# Design review: a minibinder against a barstar family protein

The target is a barstar family protein from Cyanophyceae.

Target sequence: MVSVEIELAKINDWESFHECFAIAMGFPKFYGKNMNAWEDCMLDISRPTTQGMTKVAVPQGEDLVLILSDASEFLEQHMEIFTALLNSTANVNRAKISIPGASKILLLLV

Starting binder: MIRFRAKSDDGKAPIYDEDGSVSTDYTPDITPEPDKGIYRVIIRRTSGGTAPDRRYNFVIPRGAADVTILLPDKPQ

Every structure and binding effect described here is a computational prediction, not a measurement.

## The helical face and the binder's loops

The first design makes the swap V59P, and predicted binding is greatly improved. In the binder's fourth strand, valine lies against target L75, M79 and F82; proline keeps the latter two and trades L75 for T83. Binder Y56 also gains target S72 and L75. The compact ring may fit this largely hydrophobic helical surface better, or favorably restrain the backbone. This becomes the working design.

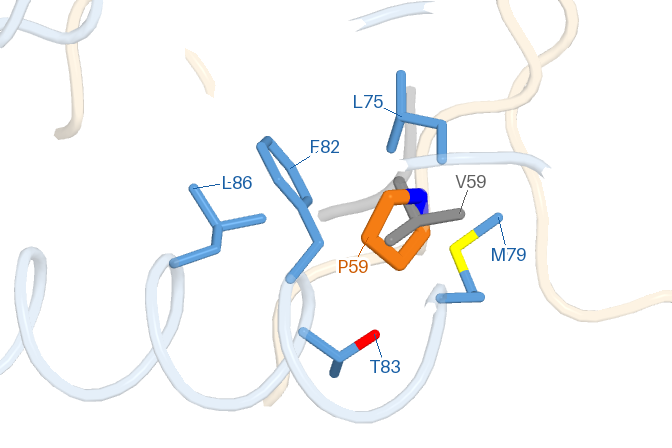
V59P beside target L75, M79, F82, T83 and L86, with the old side chain gray, the new one orange and target residues blue. Each close-up shows one of several predicted models, with close polar atoms joined by dashes; the text counts only contacts that most of the models share.

S8E has a negative predicted effect. Neither serine nor the charged glutamate in this loop steadily touches the target. Binder V67 loses target L86 and L107 while other contacts form, but the link to the swap is unclear. S8 stays.

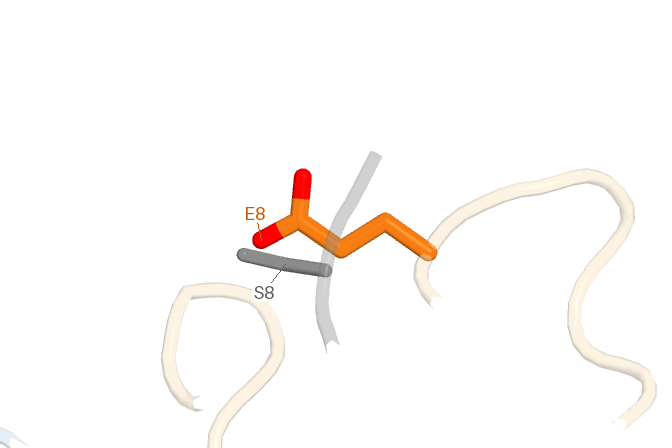
S8E, with no target residue near enough to draw.

P72L is predicted to be very damaging. Both residues, in the loop after the fifth strand, only graze target L108, L109 and V110, though binder Q76 loses its contact with target V110. Proline's rigidity may help position the binder's tail, and it is retained.

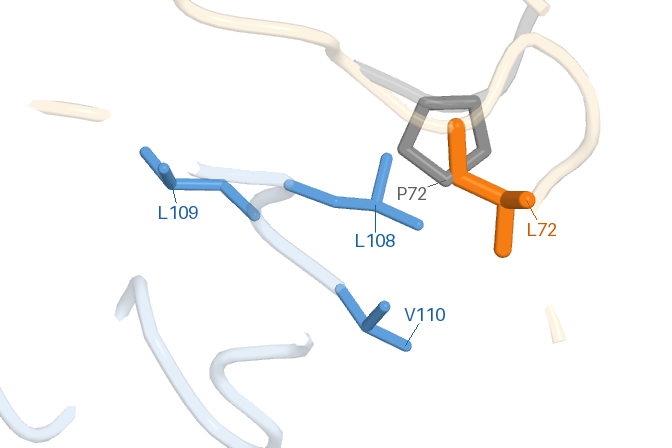
P72L near target L108, L109 and V110.

## The binder's fourth and fifth strands

Together, P59Y and I69T sharply reduce predicted binding. The model no longer places the binder reliably, so new contacts cannot be read. Tyrosine may be too bulky for proline's place against target M79, F82 and T83, while threonine brings a hydroxyl near the hydrophobic target L86, L107 and L109. Either could be responsible, and neither is kept.

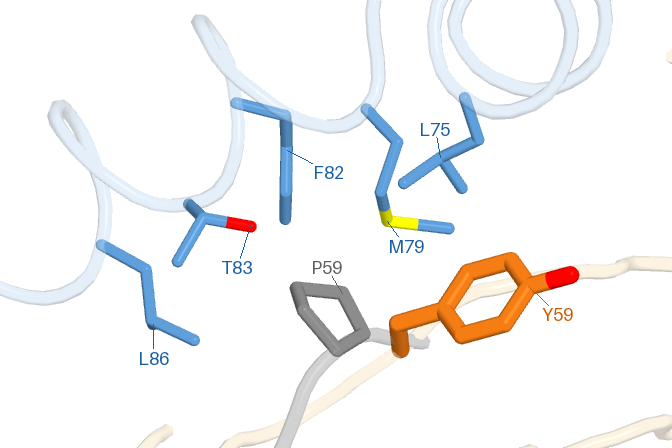
P59Y overlaid on the earlier pose, with target L75, M79, F82, T83 and L86.

With V67I, predicted binding is reduced. This fifth-strand position still meets target L86, T89 and A90 but loses L107. The extra carbon may fit less well between the target's helix and strand, so the working design keeps valine.

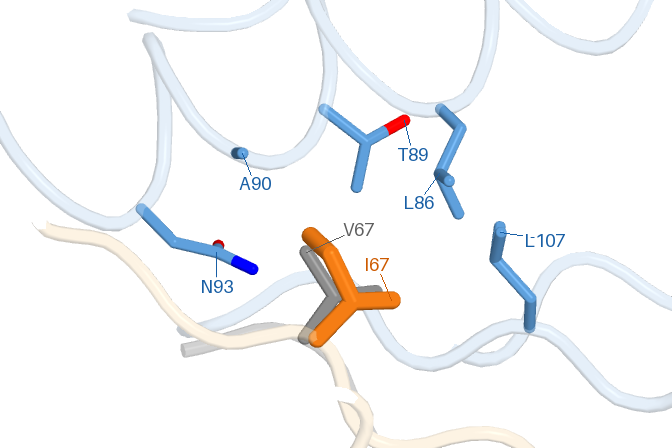
V67I among target L86, T89, A90, N93 and L107.

The next design combines I60V, A65G, D66G and T68V, and is predicted to be advantageous. Binder V60 now brushes target L86, while G66 gives up a faint contact with target N93. In the loop between the strands, G65 gains a backbone hydrogen bond to target R94, perhaps helped by glycine's flexibility. Binder V68 preserves the backbone pairing with target L107 and offers target L106 a fully nonpolar neighbor. The credit cannot be divided, and all four swaps carry forward.

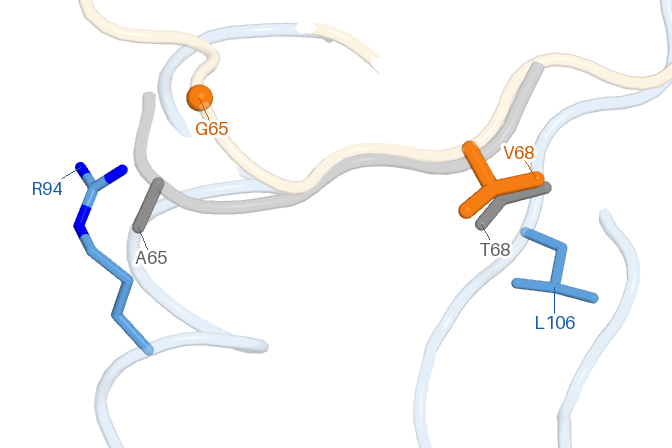
T68V and A65G with target L106 and R94.

## Loops facing the target's helices

K36Q has a strongly negative predicted effect. The loop lysine rests against target M79, probably through its long aliphatic stem; with glutamine, no dependable binding arrangement emerges. That contact alone hardly explains so large an effect. The swap is dropped.

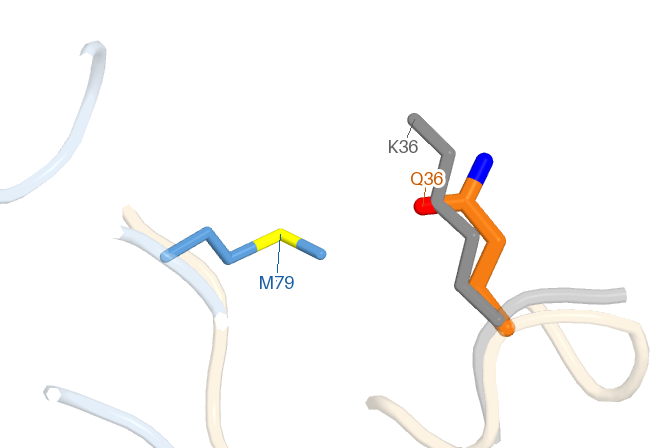
K36Q overlaid on the earlier pose, beside target M79.

G63T improves predicted binding. The loop keeps its backbone hydrogen bond to target R94 and adds a hydrogen bond to target N87, plausibly because threonine supplies a hydroxyl for that amide. Binder K36 loses its contact with target M79, suggesting that contact is dispensable. T63 joins the working design.

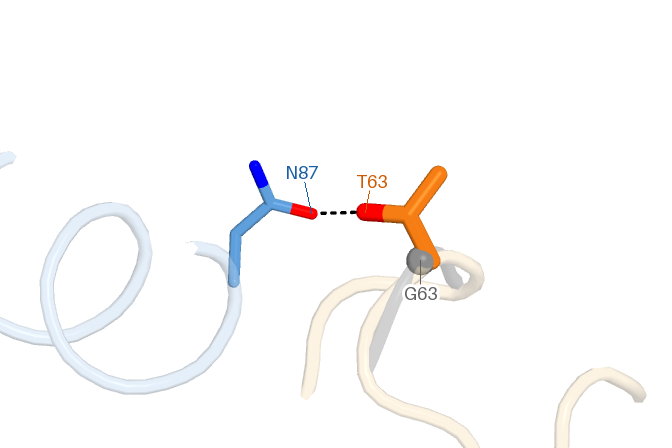
G63T beside target N87.

## The hydrophobic patch and the target's strand edge

A design with M1L, F58I, P59A and L71M is predicted to be highly damaging. Beforehand, binder M1 touches target L108, F58 meets target L75 and L109, P59 covers target M79, F82 and T83, and L71 meets target L109. Afterward, the binder's placement is uncertain. All the replacements are nonpolar, which suggests that shape matters as well as hydrophobicity, though no single swap can be blamed. None is adopted.

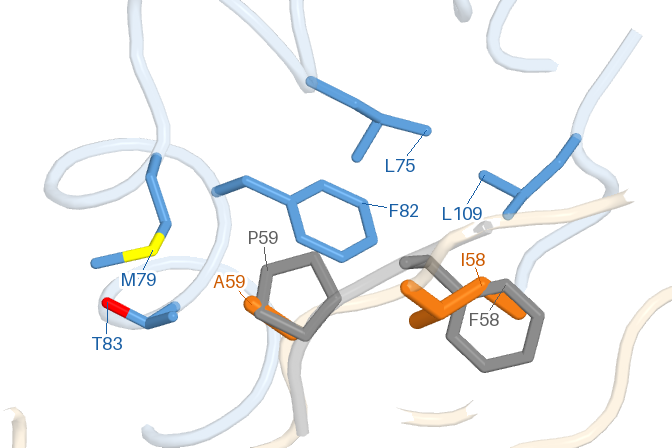
F58I and P59A overlaid on the earlier pose, with target L75, M79, F82, T83 and L109.

Combining R40L, F58N, V60A and L70E greatly reduces predicted binding, leaving no trustworthy model of the complex. Binder R40, in the third strand, starts out only skimming target M79. The other swaps remove nonpolar surface: F58 from target L75 and L109, V60 from target L86, and L70 from target L106 and L108. That loss is a plausible cause, and the set is discarded.

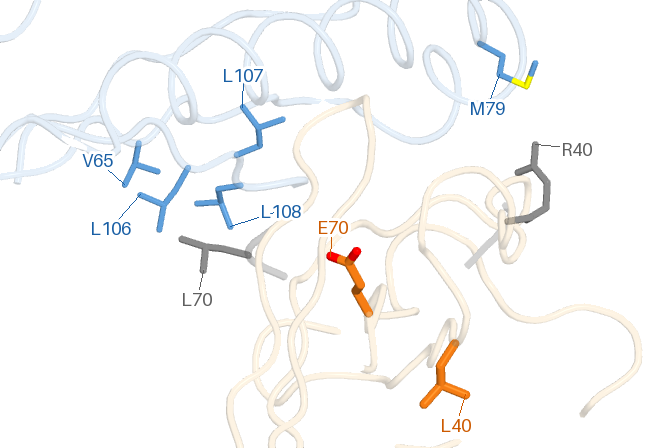
L70E and R40L overlaid on the earlier pose, with target V65, M79, L106, L107 and L108.

For F58L with L70E, the predicted effect is strongly negative, again without a reliable placement. In the working design, L70 pairs its backbone with target L107 and L109 and lays its side chain against target L106 and L108. A charge between those leucines is probably costly, but both designs containing L70E also remove the F58 ring, so the causes remain entangled. F58 and L70 stay.

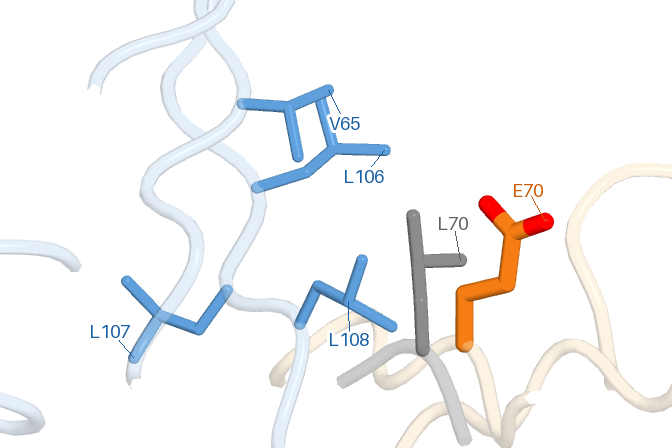
L70E overlaid on the earlier pose, with target V65, L106, L107 and L108.

Pairing G48D with V68I has a positive predicted effect. Loop position 48 has no steady target contact before or after. Binder I68 keeps the backbone bond to target L107 and may cover target L106 more fully. Elsewhere, binder R54 gains target S72 and a salt bridge with target E76, and binder R55 reaches target A71, although binder F58, V60 and V67 lose some packing. Neither swap is tested alone, and both enter the working design.

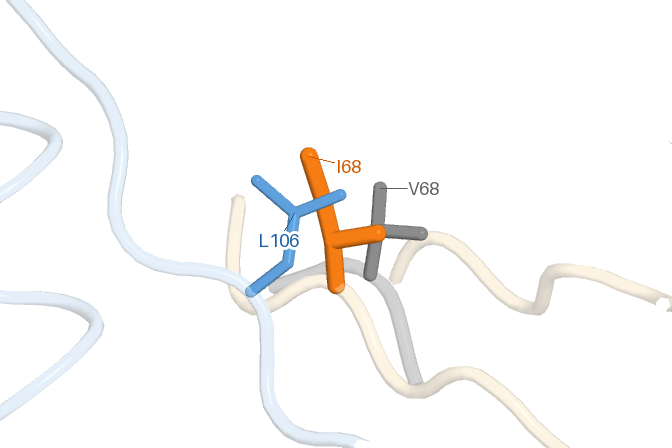
V68I against target L106.

## The binder's first strand

R5E is predicted to be severely damaging. Neither residue holds a steady target contact, yet binder R54 loses target S72 and the E76 salt bridge, and binder R55 loses target A71. Binder Y56 meets target S72, L75 and L109 instead. The charge reversal may act indirectly through this rearrangement. R5 is kept.

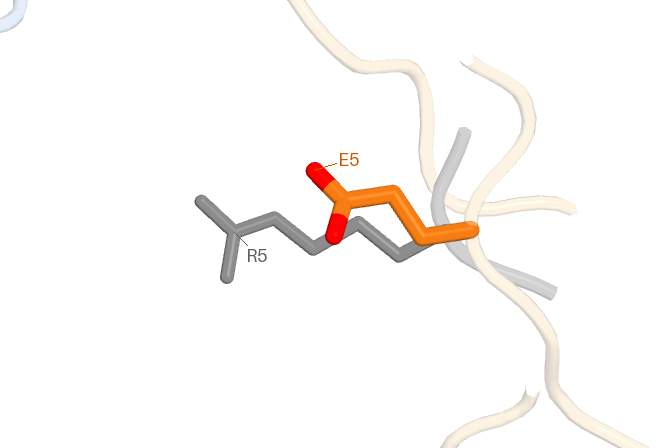
R5E, with no target residue within drawing range.

## Around target L86

V60I leaves predicted binding essentially unchanged. Both side chains make only glancing contact with target L86, which may be why restoring isoleucine is tolerated. The working design retains valine.

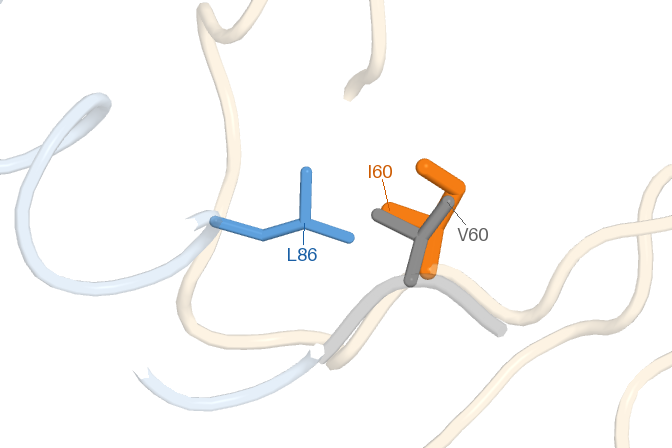
V60I beside target L86.

Predicted binding falls steeply with A64P. The loop alanine sits against target L86, whereas proline merely grazes target R94. Binder T63 also loses its hydrogen bond to target N87, and binder P61 leaves target T83. Proline's restricted backbone may distort this loop, so alanine stays.

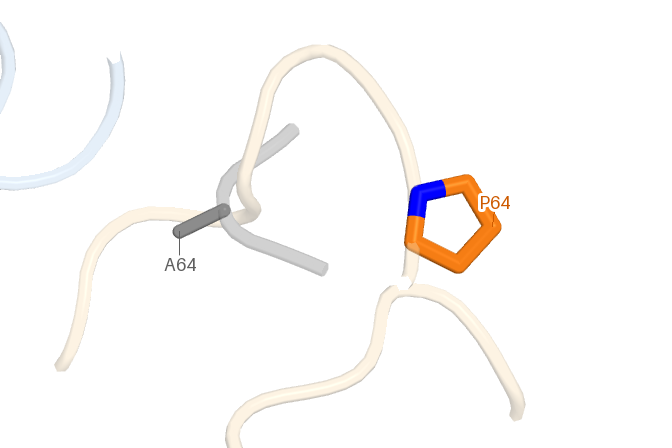
A64P, with the old binder overlaid on the new pose and no target residue close enough to draw.

I69V has a large negative predicted effect. In the fifth strand, isoleucine spans target L86 and L109; the shorter valine holds only L109. Binder T63, A64 and V67 also lose target N87, L86 and T89, respectively. Isoleucine's reach appears to hold this region against the helix, and the swap is rejected.

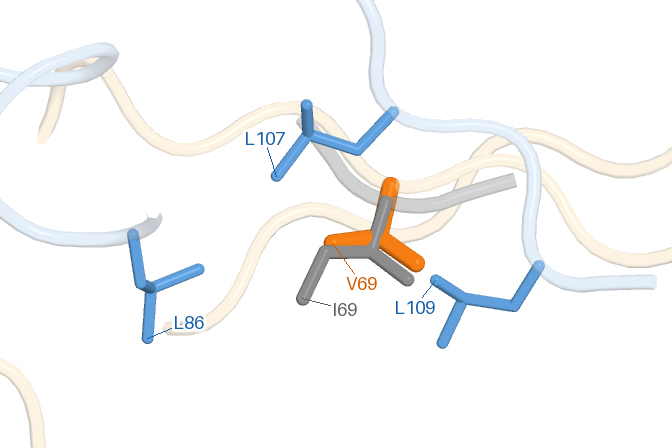
I69V with target L86, L107 and L109.

## The whole interface

The best design carries G48D, V59P, I60V, G63T, A65G, D66G and T68I. Its predicted binding is greatly improved over the start, and its interface is modelled with confidence.

Final binder: MIRFRAKSDDGKAPIYDEDGSVSTDYTPDITPEPDKGIYRVIIRRTSDGTAPDRRYNFPVPRTAGGVIILLPDKPQ

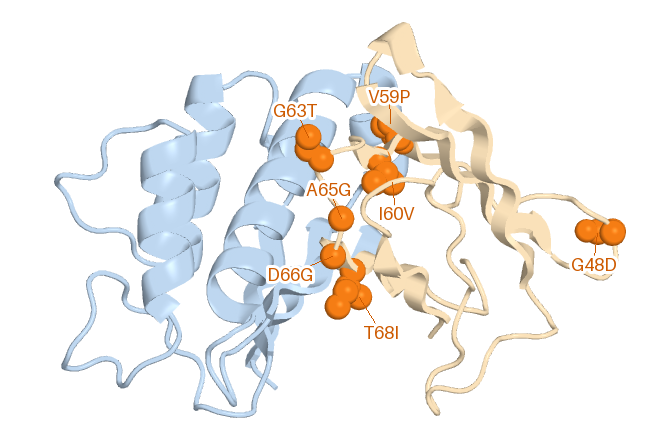
The final complex, with the target pale blue, the binder pale orange and side chains that differ from the start as orange spheres.

The predictions favor a binder strand that pairs with the backbone of target L107 and L109 through positions 68 and 70. Its side chains should be nonpolar and closely sized: valine at 67 and isoleucine at 69 each outperform a near relative. I68, L70 and L71 cover the target's strand leucines, though their support comes only from combined swaps.

Against the target's helices, the predictions favor proline at binder position 59, a hydrogen-bonding threonine at 63 facing target N87, and alanine at 64, in a loop whose backbone can reach target R94. The binder's aromatic F58 and its R54 salt bridge to target E76 look worth preserving, although neither is tested alone. Position 60 accepts valine or isoleucine.

They disfavor proline at binder position 64, shortening I69 and, on the evidence of combined swaps, polar or charged residues in the hydrophobic patch. Peripheral binder positions also need care: R5E, S8E, K36Q and P72L all reduce predicted binding despite little direct contact with the target.